Q: The target is a co-chaperone DjlA N-terminal domain-containing protein from Planctomycetota: MNQQEQIQYLANIYNLAAADTNFQVEEDYLLQEIAKGIGAGYLETRKALDLSGQSDFTVKLPHRYSEKLRCLEDMLFVALSDKKLHEMEKETILTFAKQLGVNQEQMDIIRKETKERLKALGK

The starting binder is an antibody Fv, numbered sequentially along each chain: VH: QVQLVQSGAEVKKPGSSVKVSCKASGYTSAHLAISWVRQAPGQGLEYLGIININNGYANYNEKFKGRVTITADKSTSTAYMELSSLRSEDTAVYYCARRGLFGFSGAGVFDVWGQGTMVTVSS VL: DVVMTQSPLSLPVTLGQPASISCRSSQSLVKFKGINFLYWFQQRPGQSPRRLIYEASKRDSGVPDRFSGSGSGTDFTLKISRVEAEDVGVYYCMQFLNGRATFGQGTKLEIK

A model of the two together, with the target as the first chain:
Amino acid sequence: MNQQEQIQYLANIYNLAAADTNFQVEEDYLLQEIAKGIGAGYLETRKALDLSGQSDFTVKLPHRYSEKLRCLEDMLFVALSDKKLHEMEKETILTFAKQLGVNQEQMDIIRKETKERLKALGK
Amino acid sequence: QVQLVQSGAEVKKPGSSVKVSCKASGYTSAHLAISWVRQAPGQGLEYLGIININNGYANYNEKFKGRVTITADKSTSTAYMELSSLRSEDTAVYYCARRGLFGFSGAGVFDVWGQGTMVTVSS
Amino acid sequence: DVVMTQSPLSLPVTLGQPASISCRSSQSLVKFKGINFLYWFQQRPGQSPRRLIYEASKRDSGVPDRFSGSGSGTDFTLKISRVEAEDVGVYYCMQFLNGRATFGQGTKLEIK
């Protein structure tokens, strides 16, 4: 994943996160874990924050199927972290799952793995 | 970098209300929250609440819920704090402080403060 | 609410000597494998608060290295290795565990 792909990837996640009213610092650390997981640093994070806040921002899925699945997993990671699922977050996640052809069995696996990932971070 | 500039000092009578502004200038992330903190003469710091500038969602210290209203104008990056039914005990310096969201982790918690606004409540 | 308790509330120090300020929270501030949601602020006379330390021990840019933070869980310490005249002011600890701040009472540092 090159720098521009990292910026768009993080912007997708930050845009999703912006829908909730949670000011807790925990979400910030989860977003930092996502950035580390794709090799993104400070510069990519700053550009992604700016991009995600533009009034005309649109989500752009990564090109590779494995990265699309990772994006879905990371969106769930953020959405499940506060045990509240906003209607807009749910709609966004379900829309992407449909676009990727993710069926219910695959979605159940992803949800289970996400809960274990959160548990490993003390959530 | 980011600066927070507050409106000028106010002298108010008991029973009235006051509205203090806090304008963020310089480089600002699209995901910005502004918190309000007050300090009575010779006293410590007291948290009032926080607002997400981008979406207008606010959270309040329960002690002040019902008397404090925090609002924002996204187009000018300005937060407002209004305190109603003023009492002499509300005489204080009112500060705003930045909560940089998402990619700042713990580094974005009250890292930038406004200059303060003195509100004097006297008959 | 998380209660933050500082000691001492008044701290007279001889110029060039060390100073130590204690902060205790009513509940643990540790999350995410050892991250402490504890912050230290300095307020010089007539000025706005300035953040010195975030995450209990991380010094902000431009803060002299004579300032250090330590501790974990419920007990935290701010140390100044050699107090200078410019260090006069009030020091506050703050928690931000649940997206809401509570501050300690403040410690007034003065030169003897």
């Amino acid at each position: 994943m090159n720098q521009q792909e990292q910026i768009q990837y993080l912007a997708n996640i930050y845009n999703l996160a912006a829908a909730d009213t949670n000011f807790q610092v925990e979400e910030d650390y989860l977003l930092q874990e996502i950035a580390k997981g794709i090799g993104a640093g400070y510069l990519e994070t700053r550009k992604a924050l700016d991009l995600s806040g533009q009034s005309d921002f649109t989500v752009k899925l990564p090109h590779r199927y494995s990265e699309k699945l990772r994006c879905l997993e990371d969106m769930l990671f953020v959405a499940l972290s506060d045990k509240k699922l906003h209607e807009m977050e749910k709609e966004t996640i379900l829309t992407f799952a449909k676009q990727l052809g993710v069926n219910q069995e695959q979605m159940d696996i992803i949800r289970k793995e996400t809960k274990e990932r959160l548990k490993a971070l003390g959530k | 970098q980011v600066q927070l500039v507050q409106s000028g000092a106010e002298v108010k009578k008991p029973g009235s209300s006051v509205k203090v502004s806090c304008k963020a200038s310089g480089y600002t992330s699209a995901h910005l929250a502004i918190s309000w903190v007050r300090q009575a003469p010779g006293q410590g710091l007291e948290y009032l609440g926080i607002i997400n500038i981008n979406n207008g969602y606010a959270n309040y210290n329960e002690k002040f819920k019902g008397r404090v209203t925090i609002t924002a104008d996204k187009s000018t990056s300005t937060a407002y704090m209004e305190l109603s039914s003023l009492r002499s005990e509300d005489t204080a310096v009112y500060y705003c402080a930045r909560r940089g969201l998402f990619g700042f982790s713990g580094a974005g918690v009250f890292d930038v403060w406004g200059q303060g606004t003195m509100v004097t409540v006297s008959s | 609410d998380v209660v933050m308790t500082q000691s001492p509330l008044s701290l007279p120090v001889t110029l060039g000597q060390p100073a130590s300020i204690s902060c205790r929270s009513s509940q643990s501030l540790v999350k995410f494998k050892g991250i402490n949601f504890l912050y230290w602020f300095q307020q010089r006379p007539g000025q706005s608060p300035r953040r010195l330390i975030y995450e209990a021990s991380k010094r902000d840019s431009g803060v002299p290295d004579r300032f250090s933070g330590s501790g974990s869980g419920t007990d935290f310490t701010l140390k100044i290795s050699r107090v200078e005249a410019e260090d006069v002011g009030v020091y506050y600890c703050m928690q931000f565990l649940n997206g809401r701040a509570t501050f300690g009472q403040g410690t007034k540092l003065e030169i003897k």

Where do they meet?

A: On several target helices and a loop. The heavy chain surrounds the loop's Phe23 and reaches the helices around Asp28 and Leu49, while the light chain covers the target's Val25, Glu26 and Tyr29. Every structure and binding effect here comes from computation, not experiment.

Q: I only have budget for mutants that improve binding. Does heavy G100E qualify?

A: It qualifies; predicted binding goes up, and the swap enters the parent sequence. This CDR-H3 glycine only grazes the target's Asp28, and glutamate also brushes Arg46. Opposite charges may help, but the contact is faint and others shift too, so the cause is uncertain.

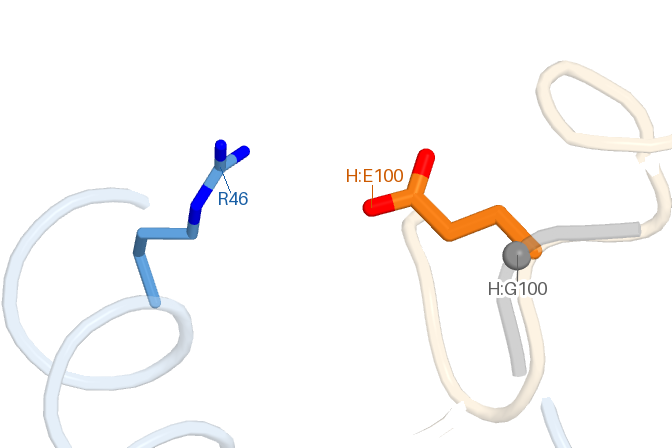
Heavy G100E near target Arg46, with the old residue gray, the new one orange and the target's residues blue. These views use one predicted model apiece and draw its polar contacts as dashes; some don't hold up in repeat predictions, and the text doesn't count them.

Q: If heavy R99N were the only difference from the parent sequence, would binding stay the same?

A: No, it is predicted to fall sharply. In CDR-H3, Arg99 forms a salt bridge with the target's Asp28 and hydrogen bonds to the backbone of Phe23 and Gln24. Asparagine, short and neutral, holds no lasting contact with the target.

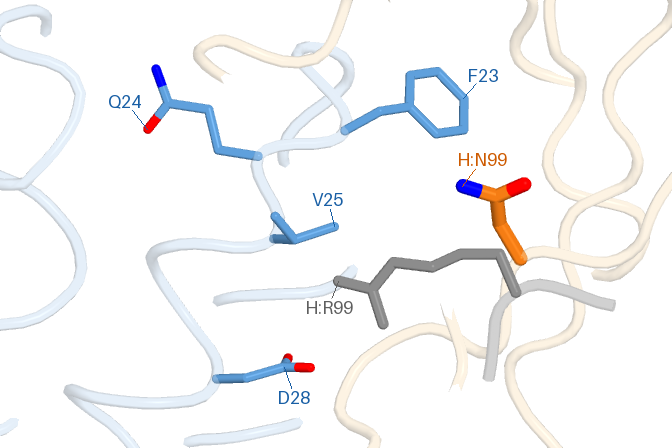
Heavy R99N with target Phe23, Gln24, Val25 and Asp28.

Q: Which direction does binding move with heavy R99K?

A: Downward in the model, so arginine stays. Lysine keeps the salt bridge to target Asp28 but loses both backbone hydrogen bonds. Charge seems to do only part of the job, and arginine's branched tip can serve several partners at once.

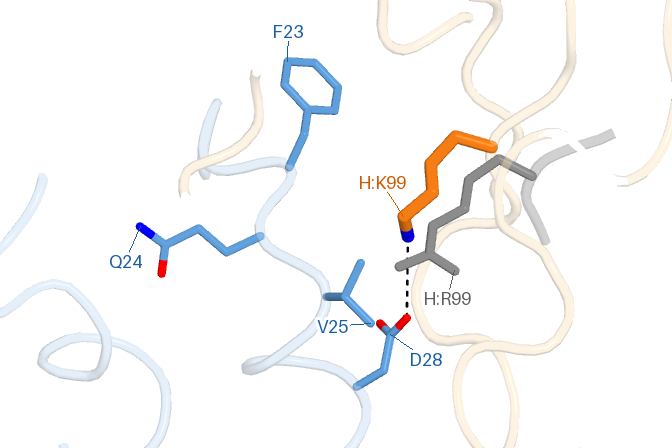
Heavy R99K with target Phe23, Gln24, Val25 and Asp28.

Q: Does the light F37I mutant bind more tightly or more loosely than the parent sequence?

A: Neither; it is expected to bind about as well, and is not kept. This CDR-L1 phenylalanine lies against the target's Val25, Glu26 and Tyr29. Isoleucine gives up only Glu26, which suggests that covering the two hydrophobic neighbors is enough.

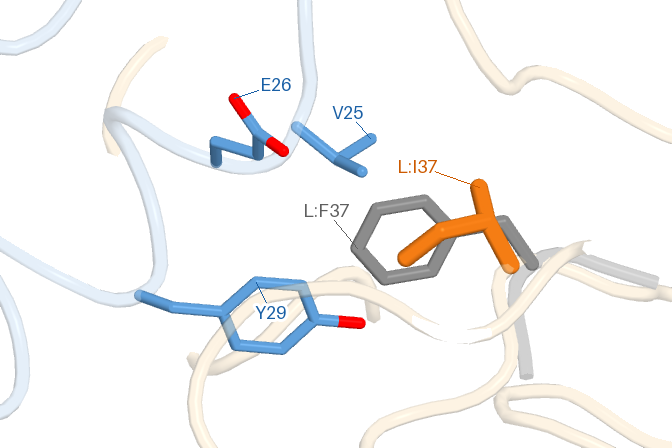
Light F37I with target Val25, Glu26 and Tyr29.

Q: Does heavy S105G earn a place in my budget?

A: It does; computed binding improves, and the parent sequence takes it on. Serine in CDR-H3 rests against the target's Tyr29, whereas glycine makes a backbone hydrogen bond to Asp28. Among other shifts, heavy Phe102 gains contact with target Tyr14. Shedding the side chain may let the loop settle better against the helix.

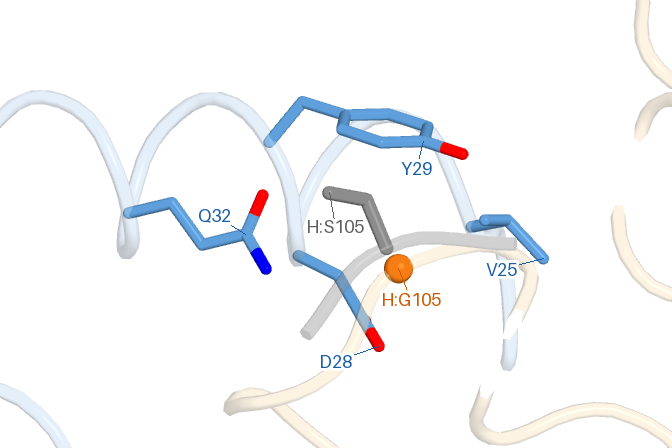
Heavy S105G with target Val25, Asp28, Tyr29 and Gln32.

Q: With heavy A30K as the only change, would binding hold steady?

A: Yes, by prediction, so alanine remains. Its backbone hydrogen bond from CDR-H1 to the target's Asp50 gives way to lysine's contact with Gly53, apparently an even trade.

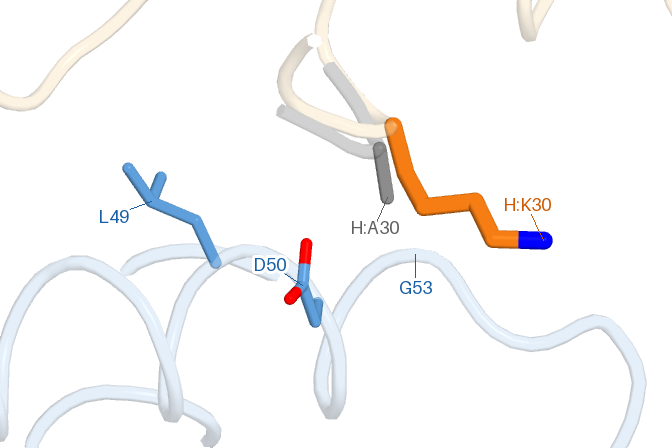
Heavy A30K with target Leu49, Asp50 and Gly53.

Q: Which way does heavy L101K take binding?

A: Downward, as modelled, and the swap is dropped. This CDR-H3 leucine only skims the target's Phe23, Asp28 and Leu49. Lysine adds a hydrogen bond to the backbone of target Asn22, while other contacts come and go. The cost of partly burying a charge may outweigh that bond, though the contacts alone don't settle it.

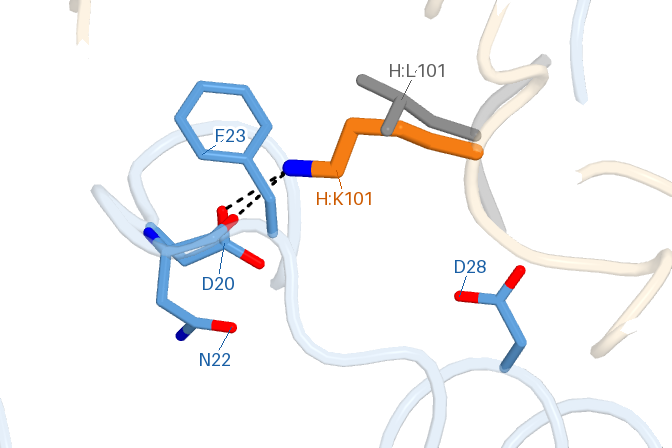
Heavy L101K with target Asp20, Asn22, Phe23 and Asp28.

Q: Is the heavy N59M mutant tighter or looser than the parent sequence?

A: Neither; predicted binding is similar, and asparagine stays. Both side chains lean on the target's Phe23 from CDR-H2, and the more hydrophobic one brings no evident benefit.

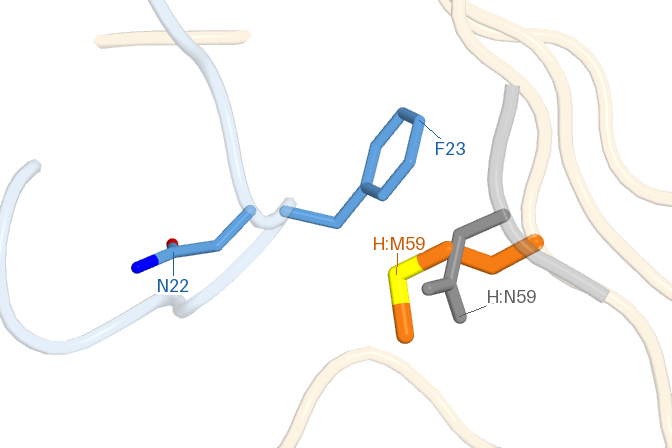
Heavy N59M with target Asn22 and Phe23.

Q: Does heavy Y57N qualify as an improvement?

A: It doesn't; computed binding is flat, so tyrosine is retained. Either residue at this CDR-H2 position touches the target's Thr21, a contact that seems not to need a ring.

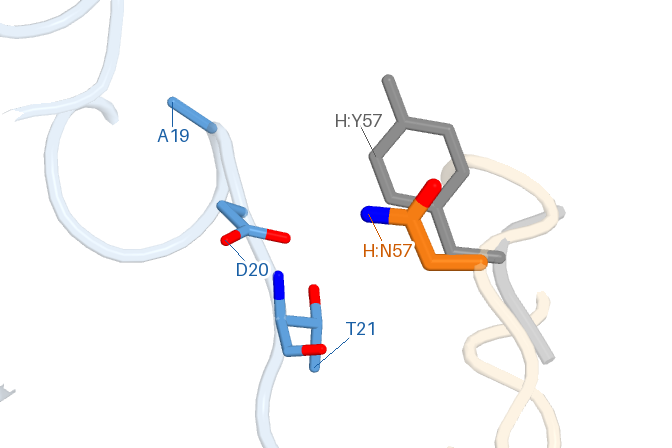
Heavy Y57N with target Ala19, Asp20 and Thr21.

Q: Would light K33G alone leave binding where it is?

A: Yes, it is predicted to stay about level, and the parent sequence is unchanged. This CDR-L1 lysine forms a salt bridge with the target's Glu33 and touches Leu121; glycine does neither. The contacts don't explain the tolerance, although salt bridges open to water often contribute little.

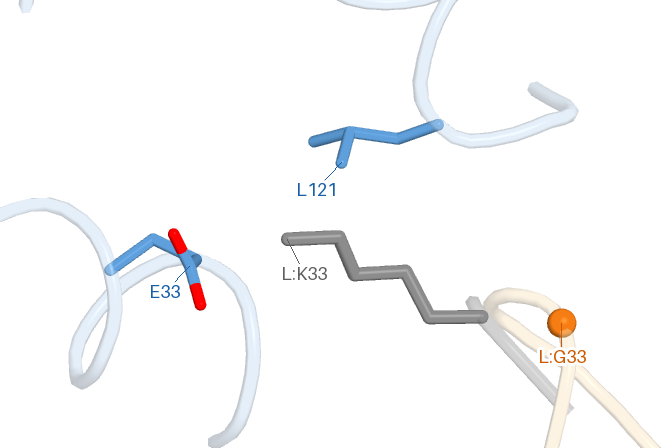
Light K33G with target Glu33 and Leu121.

Q: Where does binding go with heavy G105H?

A: Down, in the prediction, so glycine stays. Histidine hydrogen bonds to the target's Gln32 and, through its backbone, to Tyr29. But the backbone bond to target Asp28 goes, as does heavy Phe102's contact with target Tyr14. With serine and histidine both trailing glycine, this spot probably fits best without a side chain.

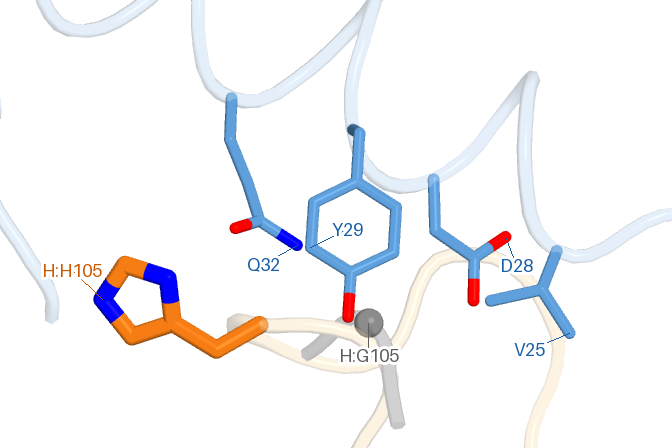
Heavy G105H with target Val25, Asp28, Tyr29 and Gln32.

Q: Does light I35V tighten or loosen binding?

A: Neither; the modelled mutant binds about as well and is set aside. Valine is one carbon smaller than isoleucine, yet still reaches the target's Tyr29 from CDR-L1.

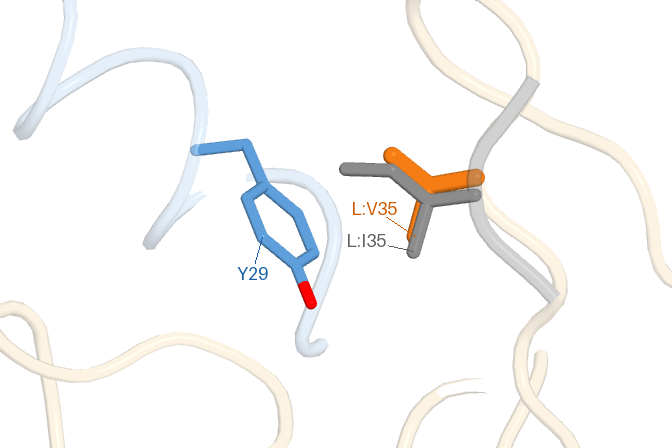
Light I35V with target Tyr29.

Q: If I pay only for gains, does heavy N52S make the cut?

A: It does; predicted binding rises, and the swap joins the parent sequence. Both residues sit against the target's Phe23 from CDR-H2, but with serine there, heavy Leu101 also closes onto that ring. The smaller side chain may allow a snugger fit around it.

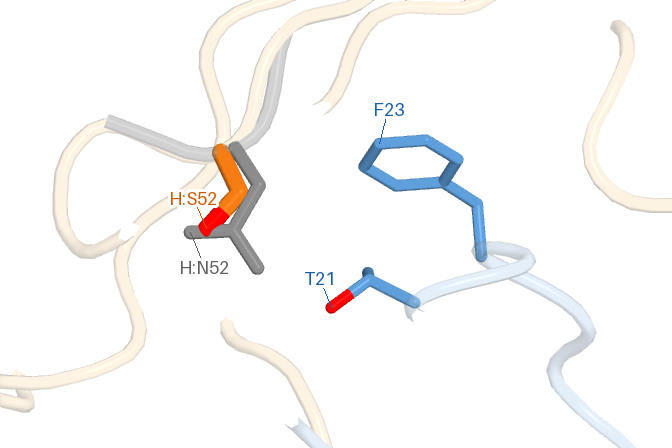
Heavy N52S with target Thr21 and Phe23.

Q: Would binding remain the same with just heavy Y57A?

A: Yes, roughly, as computed, and the swap is not adopted. In the current parent sequence, heavy Tyr57 lies along the target's Ala19, Asp20 and Thr21 and hydrogen bonds to the Ala19 backbone. Alanine keeps only the Thr21 contact. As with asparagine, the ring looks dispensable.

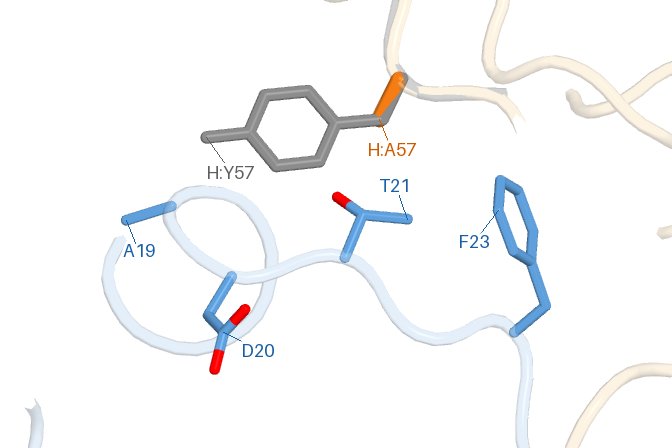
Heavy Y57A with target Ala19, Asp20, Thr21 and Phe23.

Q: In which direction does heavy G103N move binding?

A: Downward, according to the model, so glycine remains. Its backbone hydrogen bond to the target's Gln32 is replaced by one to Asp28, and heavy Ala30 and Tyr57 lose hydrogen bonds of their own. Despite some new packing, a side chain here may reshape CDR-H3 and unsettle the neighboring loops.

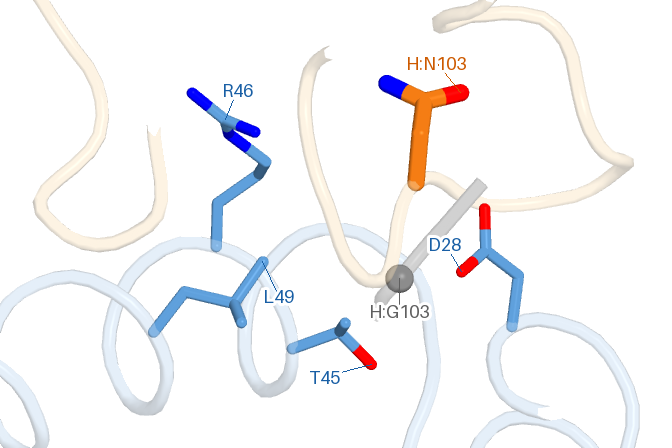
Heavy G103N with target Asp28, Thr45, Arg46 and Leu49.

Q: Does the heavy F102T mutant hold the target more tightly or more loosely?

A: Far more loosely, by prediction, and phenylalanine stays. Its ring extends from CDR-H3 into a hydrophobic pocket formed by the target's Tyr14, Ala17, Ala18, Leu31 and Leu49. Threonine keeps the backbone hydrogen bond to target Asp28 but loses all that packing, presumably because it is too small and polar to fill the space.

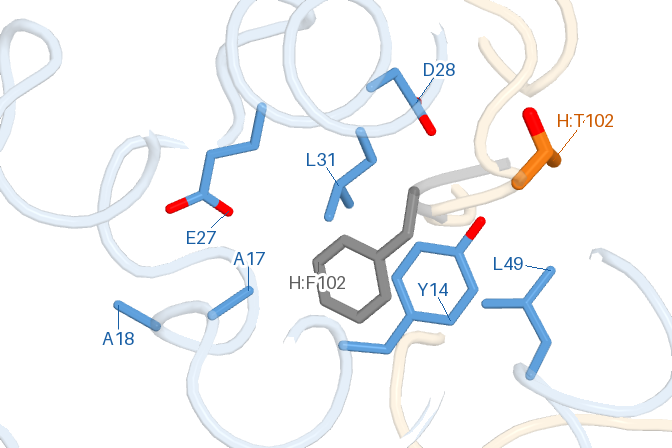
Heavy F102T with target Tyr14, Ala17, Ala18, Glu27, Asp28, Leu31 and Leu49.

Q: Which design ranks highest overall?

A: The one carrying heavy G100E, S105G and N52S, which is predicted to bind far better than the start: VH: QVQLVQSGAEVKKPGSSVKVSCKASGYTSAHLAISWVRQAPGQGLEYLGIISINNGYANYNEKFKGRVTITADKSTSTAYMELSSLRSEDTAVYYCARRELFGFGGAGVFDVWGQGTMVTVSS VL: DVVMTQSPLSLPVTLGQPASISCRSSQSLVKFKGINFLYWFQQRPGQSPRRLIYEASKRDSGVPDRFSGSGSGTDFTLKISRVEAEDVGVYYCMQFLNGRATFGQGTKLEIK

Its interface is modelled with confidence, and in it heavy Glu100 forms a salt bridge with target Arg46.

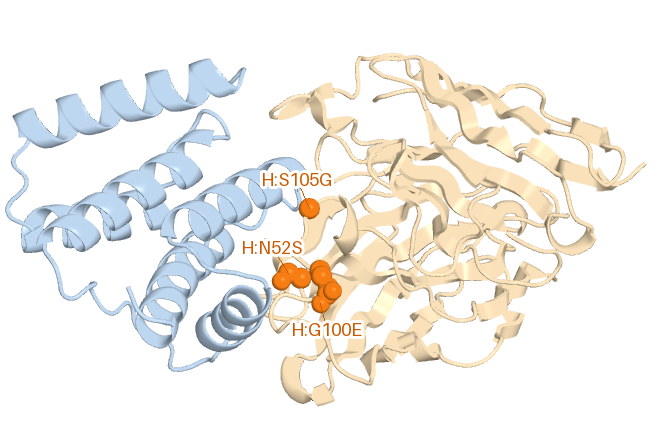
The whole final complex, with the target pale blue, the binder pale orange and the side chains that differ from the start as orange spheres.

Q: What does this target want from a binder?

A: The predictions favor an interface anchored by CDR-H3. Heavy Phe102 supplies a large hydrophobic ring for the pocket, and heavy Arg99 engages both the target's Asp28 and its loop backbone. Around them, the favored heavy residues are glutamate at 100, facing target Arg46, leucine at 101, and glycine at 103 and 105, where the backbone makes the hydrogen bonds. In CDR-H2, a small serine at 52 suits the space beside target Phe23.

Heavy 30, 57 and 59 and light 33, 35 and 37 tolerate the swaps tried, without predicted gain. The models argue against replacing either anchor, even heavy Arg99 with lysine, against lysine at heavy 101, and against adding side chains to those two glycines, even when doing so offers a new hydrogen bond.